# A minibinder on a Barnase-EndoU-ColicinE5/D-RelE like nuclease domain

The binder covered a surface made of strands and helices on its target, the Phage-Barnase-EndoU-ColicinE5/D-RelE like nuclease 3 domain-containing protein. The first helix of this 63-residue minibinder lay mainly against the target's helices, and the second ran along the target's N-terminal strand. All structures and binding outcomes described here were computed, not measured.

Target sequence: MEFATVAKPGAISKVTGVDVRGFRHAVSNQSISHTLKRHGNPKVEAPRGQIAVTPKDFEKLPQIVRLGTVHAPEPHKSLLPRFVIKAEIDGIGYHYVGDVKAGKRRLDMVSLRMKKGSW

Starting binder: MSEKEIALKIFELIRSGFKELLKEMLKEASSKGKKSKEFTEEMKEIMADYMESYRRFLAELQQ

Structure prediction before any mutation:
Amino acid sequence: MEFATVAKPGAISKVTGVDVRGFRHAVSNQSISHTLKRHGNPKVEAPRGQIAVTPKDFEKLPQIVRLGTVHAPEPHKSLLPRFVIKAEIDGIGYHYVGDVKAGKRRLDMVSLRMKKGSW
Amino acid sequence: MSEKEIALKIFELIRSGFKELLKEMLKEASSKGKKSKEFTEEMKEIMADYMESYRRFLAELQQ
């Protein structure tokens, strides 16, 4: 599901090495399920200093991708170019991981993490 | 819950998220005294982006 045109193509291109002008941010049932499975349990997230992600939190995706700041990814195993968007909304920090699907002209959400304050 | 039902719920959340984004941009424009022309153009861009997202979502449901 494509939900937004890239708002900061230059910043993402700088981090990923791919010209992403006109690419579309997308989220999938699989990336939602993966995020909820990995980051949706408060008993797991609280010891990490993080807030568990709920389905309602994906309501923030348009704000995150338009208003957030683009960063290099942490060390990762993905073969795709990767970027991170960090946003703080109402005191909650969002850490959004995206992959570049160049052949599809798409920027796919991989995961979302939350904590109080800034990432 | 079926795959289509999950997709519809997620799109409904994304649609609500565009409404919140528009509210945040209106609040920022008011506090910074943004000219109405510049604000209007930003709002048009966001609305066009939403409409394109909706059109693509409907196309994906047909697959």

Every mutation was in the binder, and each mutant was compared with the working design, meaning the best design up to that point.

## The helical patch and the N-terminal strand

With L21M, predicted binding deteriorated relative to the working design. The leucine, on the first helix, had nestled against target P62, Q63, R66 and L67. The mutant could not be placed reliably, so the reason is an inference: a branched leucine may fill this patch better than a flexible methionine.

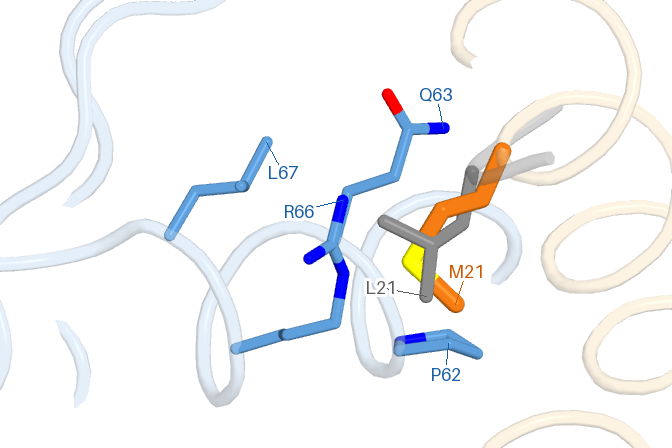
L21M beside target P62, Q63, R66 and L67, with the old side chain in gray, the new one in orange and target residues in blue. Each close-up shows one of several predicted models, with close polar atoms joined by dashes; a bond that most other predictions lack is treated as absent in the text.

The D49K and S53K form was predicted to perform far worse than the working design. On the second helix, D49 had hydrogen-bonded to target T5 and formed a salt bridge with target R24, while S53 had hydrogen-bonded to that arginine and the target F3 backbone. No dependable pose remained. Two long cations probably crowded the strand and repelled the arginine.

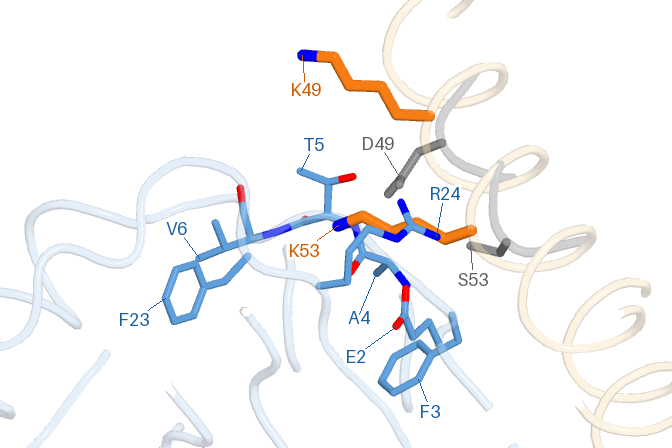
D49K and S53K laid onto the earlier pose, near target F3, A4, T5 and R24.

F18N with E45G was a predicted regression from the working design. Binder F18, on the first helix, had contacted target F3 and P62, and binder E45, on the second, had paired with target R66. The mutant's placement was uncertain. Lost hydrophobic contact, a lost salt bridge or a helix loosened by glycine could each have contributed.

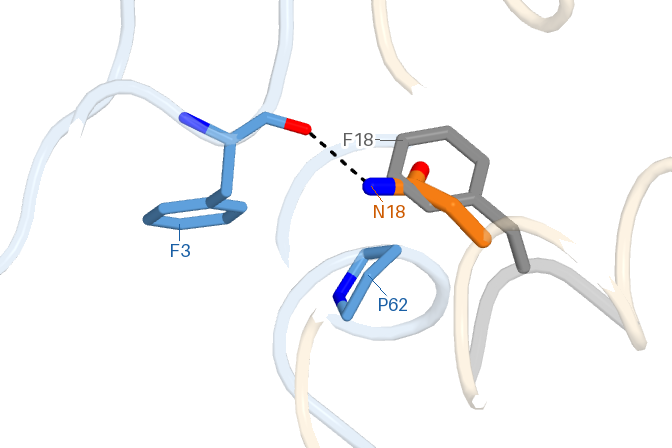
F18N with target F3 and P62.

## Around the target's N-terminus

Compared with the working design, the binder carrying S16K and R56K showed essentially no change in predicted affinity. On the first helix, K16 still touched target E59 but lacked the serine's hydrogen bond. On the second, K56 kept the arginine's salt bridge to target E2 and its proximity to the like-charged target R24. The pair was not retained.

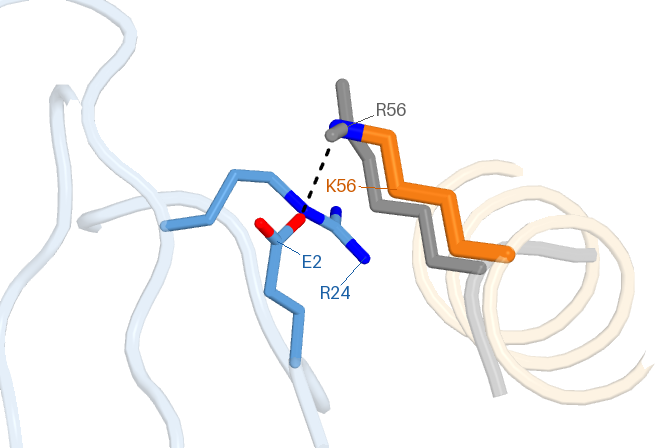
R56K with target E2 and R24.

With F11W, predicted binding improved, and this mutant became the working design. Both rings at this first-helix position rested on target M1. The larger indole may have covered the methionine more fully, although it gained no new partner.

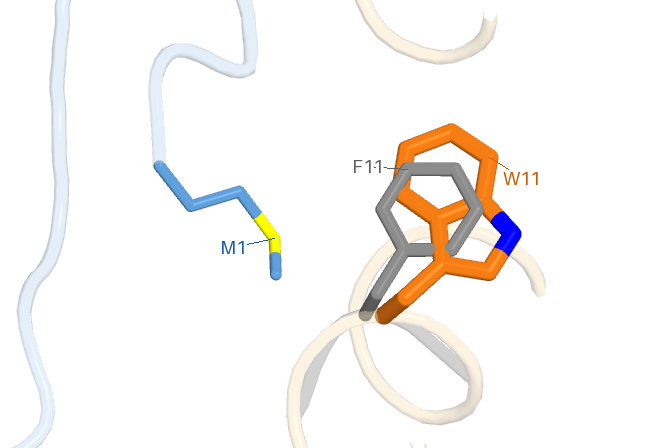
F11W with target M1.

## The helical patch and its polar border

The F18L and E20N form was predicted to perform worse than the working design. L18 kept contact with target P62 but no longer reached target F3. Binder E20 had only grazed target Q63 in the working design, whereas N20 hydrogen-bonded to target E59, and a backbone hydrogen bond appeared between binder E3 and target N29. These gains may not have repaid the lost aromatic contact.

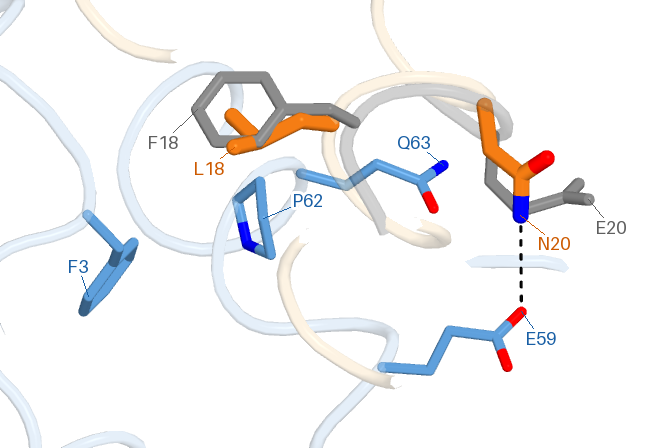
F18L and E20N with target F3, E59, P62 and Q63.

L21D with E52A was a large predicted regression. L21 had covered the patch around target P62 and L67, and E52, on the second helix, had leaned on target R24. The mutant had no trustworthy pose. Burying an aspartate against a largely nonpolar patch would be costly, though E52A may have shared the blame.

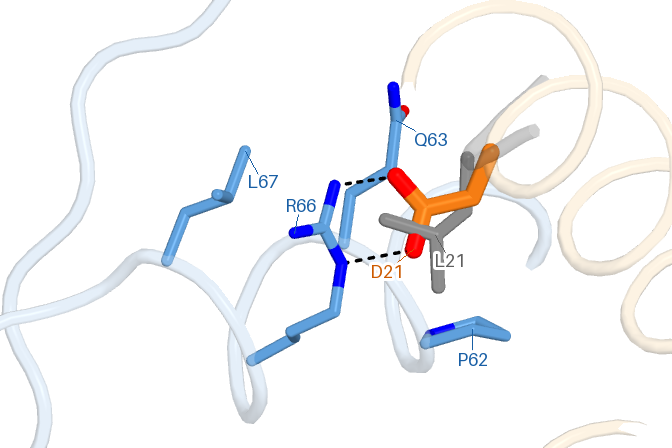
L21D with target P62, Q63, R66 and L67.

## Along the N-terminal strand

The binder carrying S53Y showed a loss of predicted affinity. Tyrosine lay against target M1 and F3 but gave up the serine's hydrogen bonds to the target's F3 backbone and R24. Other contacts shifted: binder L13 gained target P55 and K56, and binder E45 gained target T5, while binder I6, I10 and E52 lost target N29, M1 and R24, respectively. The bulky ring probably disturbed how the helices were seated.

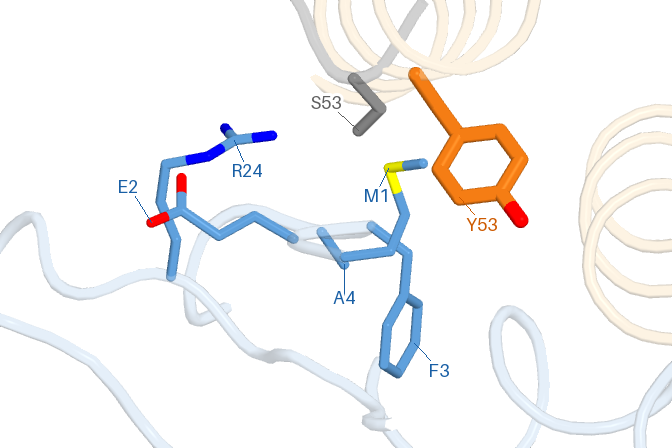
S53Y with target M1, F3 and R24.

With F57Y, predicted binding persisted about unchanged, and the mutation was not kept. The phenylalanine, on the second helix, had pressed against target M1, which tyrosine only brushed. The added hydroxyl brought no evident benefit.

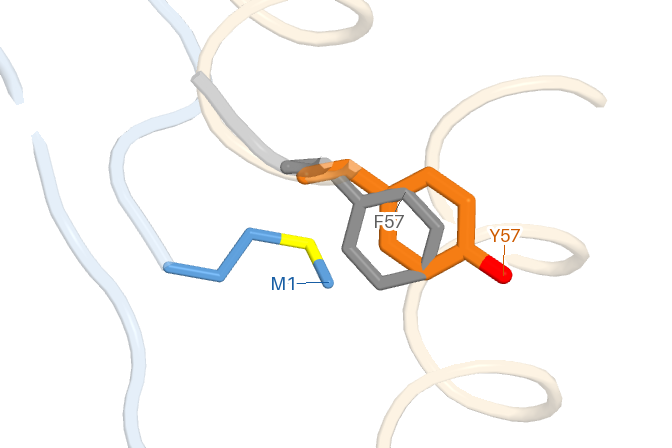
F57Y with target M1.

The S16K and R56K form, now built on F11W, was predicted to perform better than the working design and replaced it. K16 again touched target E59 without the serine's hydrogen bond. Binder K56 kept the salt bridge to target E2, but this time was no longer close to target R24. Reduced repulsion may have helped, although the contacts did not explain why the pair behaved differently alongside W11.

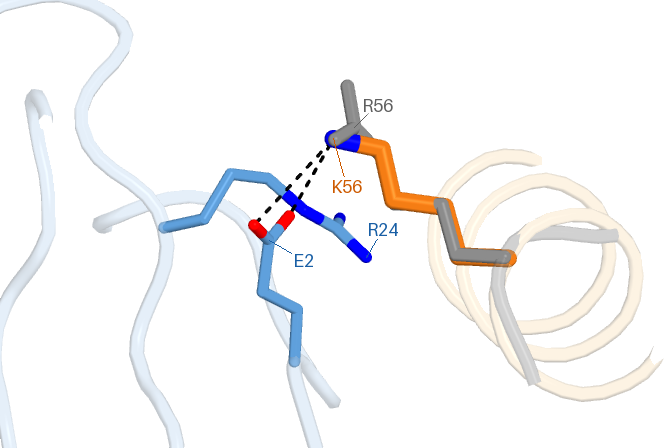
R56K with target E2 and R24.

## Facing the target's helices

G17H was a large predicted regression from the working design. The glycine, on the first helix, had sat just within reach of target E59 and P62. The mutant could not be positioned with confidence, which suggested that there was no room for a ring.

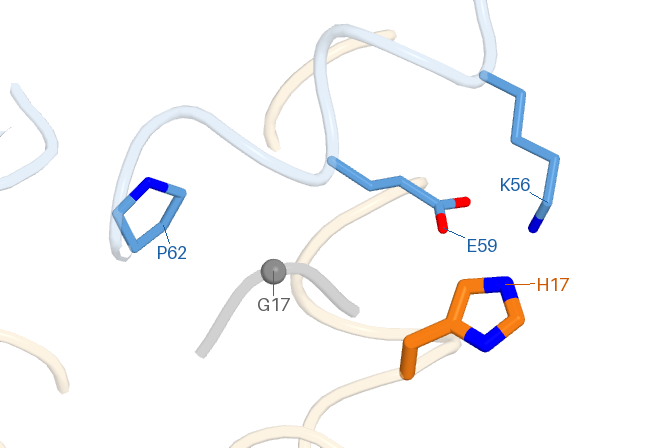
G17H laid onto the earlier pose, near target K56, E59 and P62.

The binder carrying G17Q showed a large loss of predicted affinity. It adopted a different pose, in which Q17 met target N29 instead of facing target E59 and P62. Since both a ring and a flexible chain fared badly, glycine's small size probably allowed the close approach of the helices.

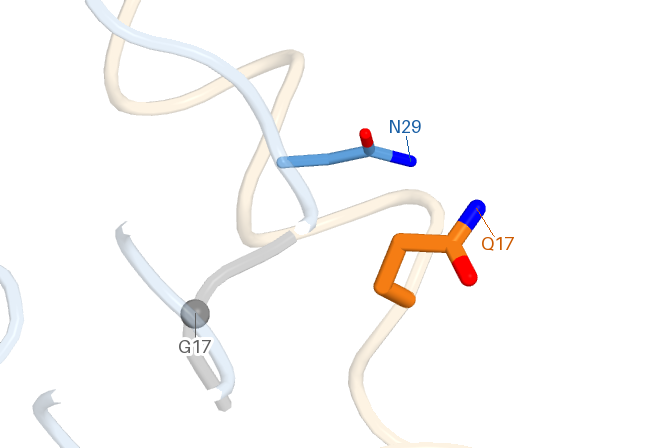
G17Q with target N29, the old binder laid onto the new pose.

With M25T and I46T, predicted binding deteriorated sharply. On the first helix, M25 had skimmed target L67, and T25 found no lasting partner. On the second, T46 exchanged isoleucine's packing against target R66 for a hydrogen bond. Binder E20 also lost its salt bridge to target K60, its hydrogen bond to target Q63 and its unfavorable proximity to target E59. The smaller, more polar threonines may have left this end poorly packed, but neither was tested alone.

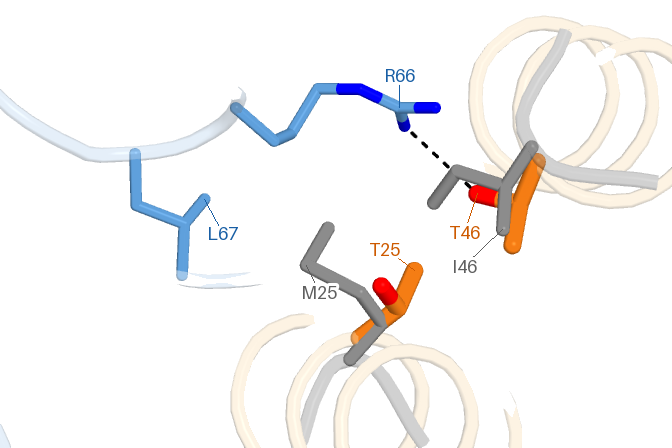
I46T and M25T with target R66 and L67.

## The strand edge near target T5 and R24

The L13M and D49S form was predicted to perform better than the working design, and both mutations were carried forward. On the first helix, M13 kept the leucine's contact with target E59 and added target F58. S49 retained the hydrogen bond to the target T5 backbone, with a backbone hydrogen bond to target R24 replacing the salt bridge. The aspartate's other contacts with target A4 and T5 disappeared, as did that between binder I14 and target L61. Methionine's reach or a lower cost of burying serine could explain the gain.

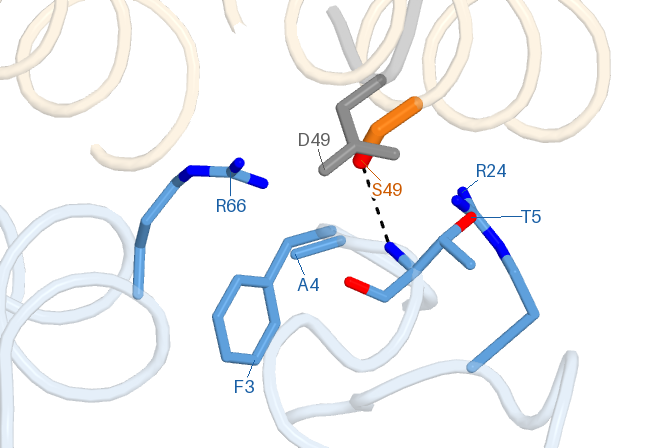
D49S with target A4, T5 and R24.

K16S with S49D was a predicted regression from the working design. These reversions restored the hydrogen bond from S16 to target E59 and the contacts of D49 with target A4, T5 and R24, and binder F18 regained target P62. The richer contacts did not explain the result. Because M13 remained, the comparison favored K16, S49 or their combination.

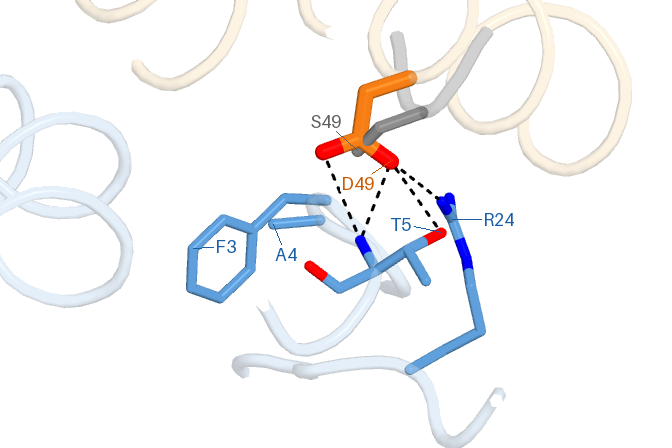
S49D with target F3, A4, T5 and R24.

The binder carrying S53A showed a large loss of predicted affinity. The serine had hydrogen-bonded to the target's F3 backbone and R24, and the mutant had no reliable placement. Alanine differs only by the missing hydroxyl, so these bonds probably anchored the second helix.

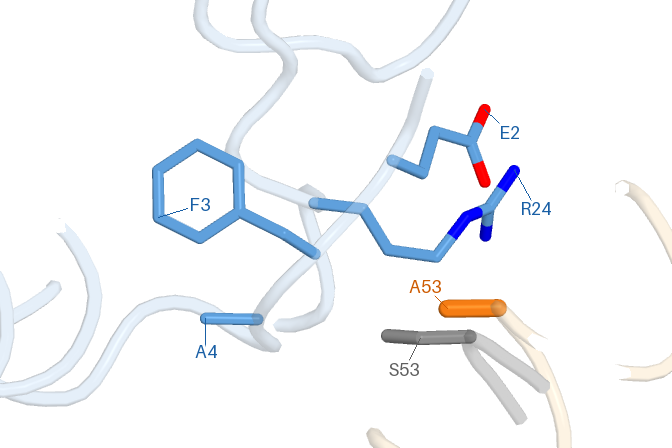
S53A with target E2, F3, A4 and R24.

## The whole interface

The best design carried F11W, L13M, S16K, D49S and R56K. It was predicted to bind far better than the starting binder, with a confidently modelled interface.

Final binder: MSEKEIALKIWEMIRKGFKELLKEMLKEASSKGKKSKEFTEEMKEIMASYMESYRKFLAELQQ

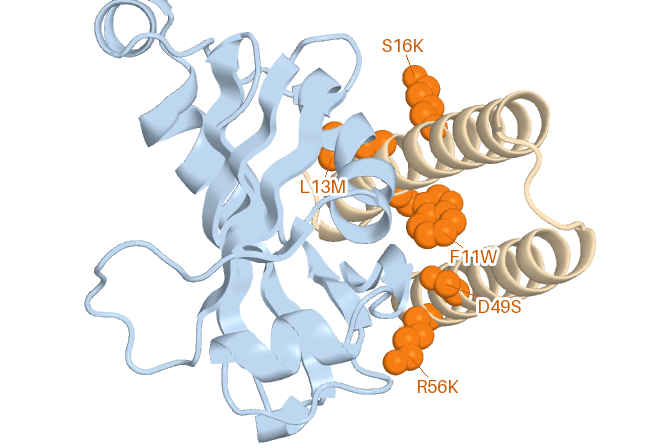
The final complex, with the target in pale blue, the binder in pale orange and side chains that differ from the start as orange spheres.

Along the target's strand, the predictions favored small hydrogen-bonding side chains. Serine at binder position 53 outperformed both alanine and tyrosine, and serine at 49 was supported, though only through paired mutations. Against the target's helices, they favored glycine at binder position 17 and leucine at 21, with less direct support for keeping the hydrophobic F18, M25 and I46.

Target M1 was best served by tryptophan at binder position 11, alongside binder I10 and F57, while binder M13 and I14 covered target F58 and F3. Complementary charges bordered the modelled interface: binder K16 and K56 met target E59 and E2, and binder E42 and E45 paired with target R66.

In the binder, the predictions argued against bulk at 17 or 53, lysines together at 49 and 53, and polar replacements for the hydrophobic residues facing the helical patch. Extra hydrogen bonds or salt bridges did not by themselves signal stronger predicted binding.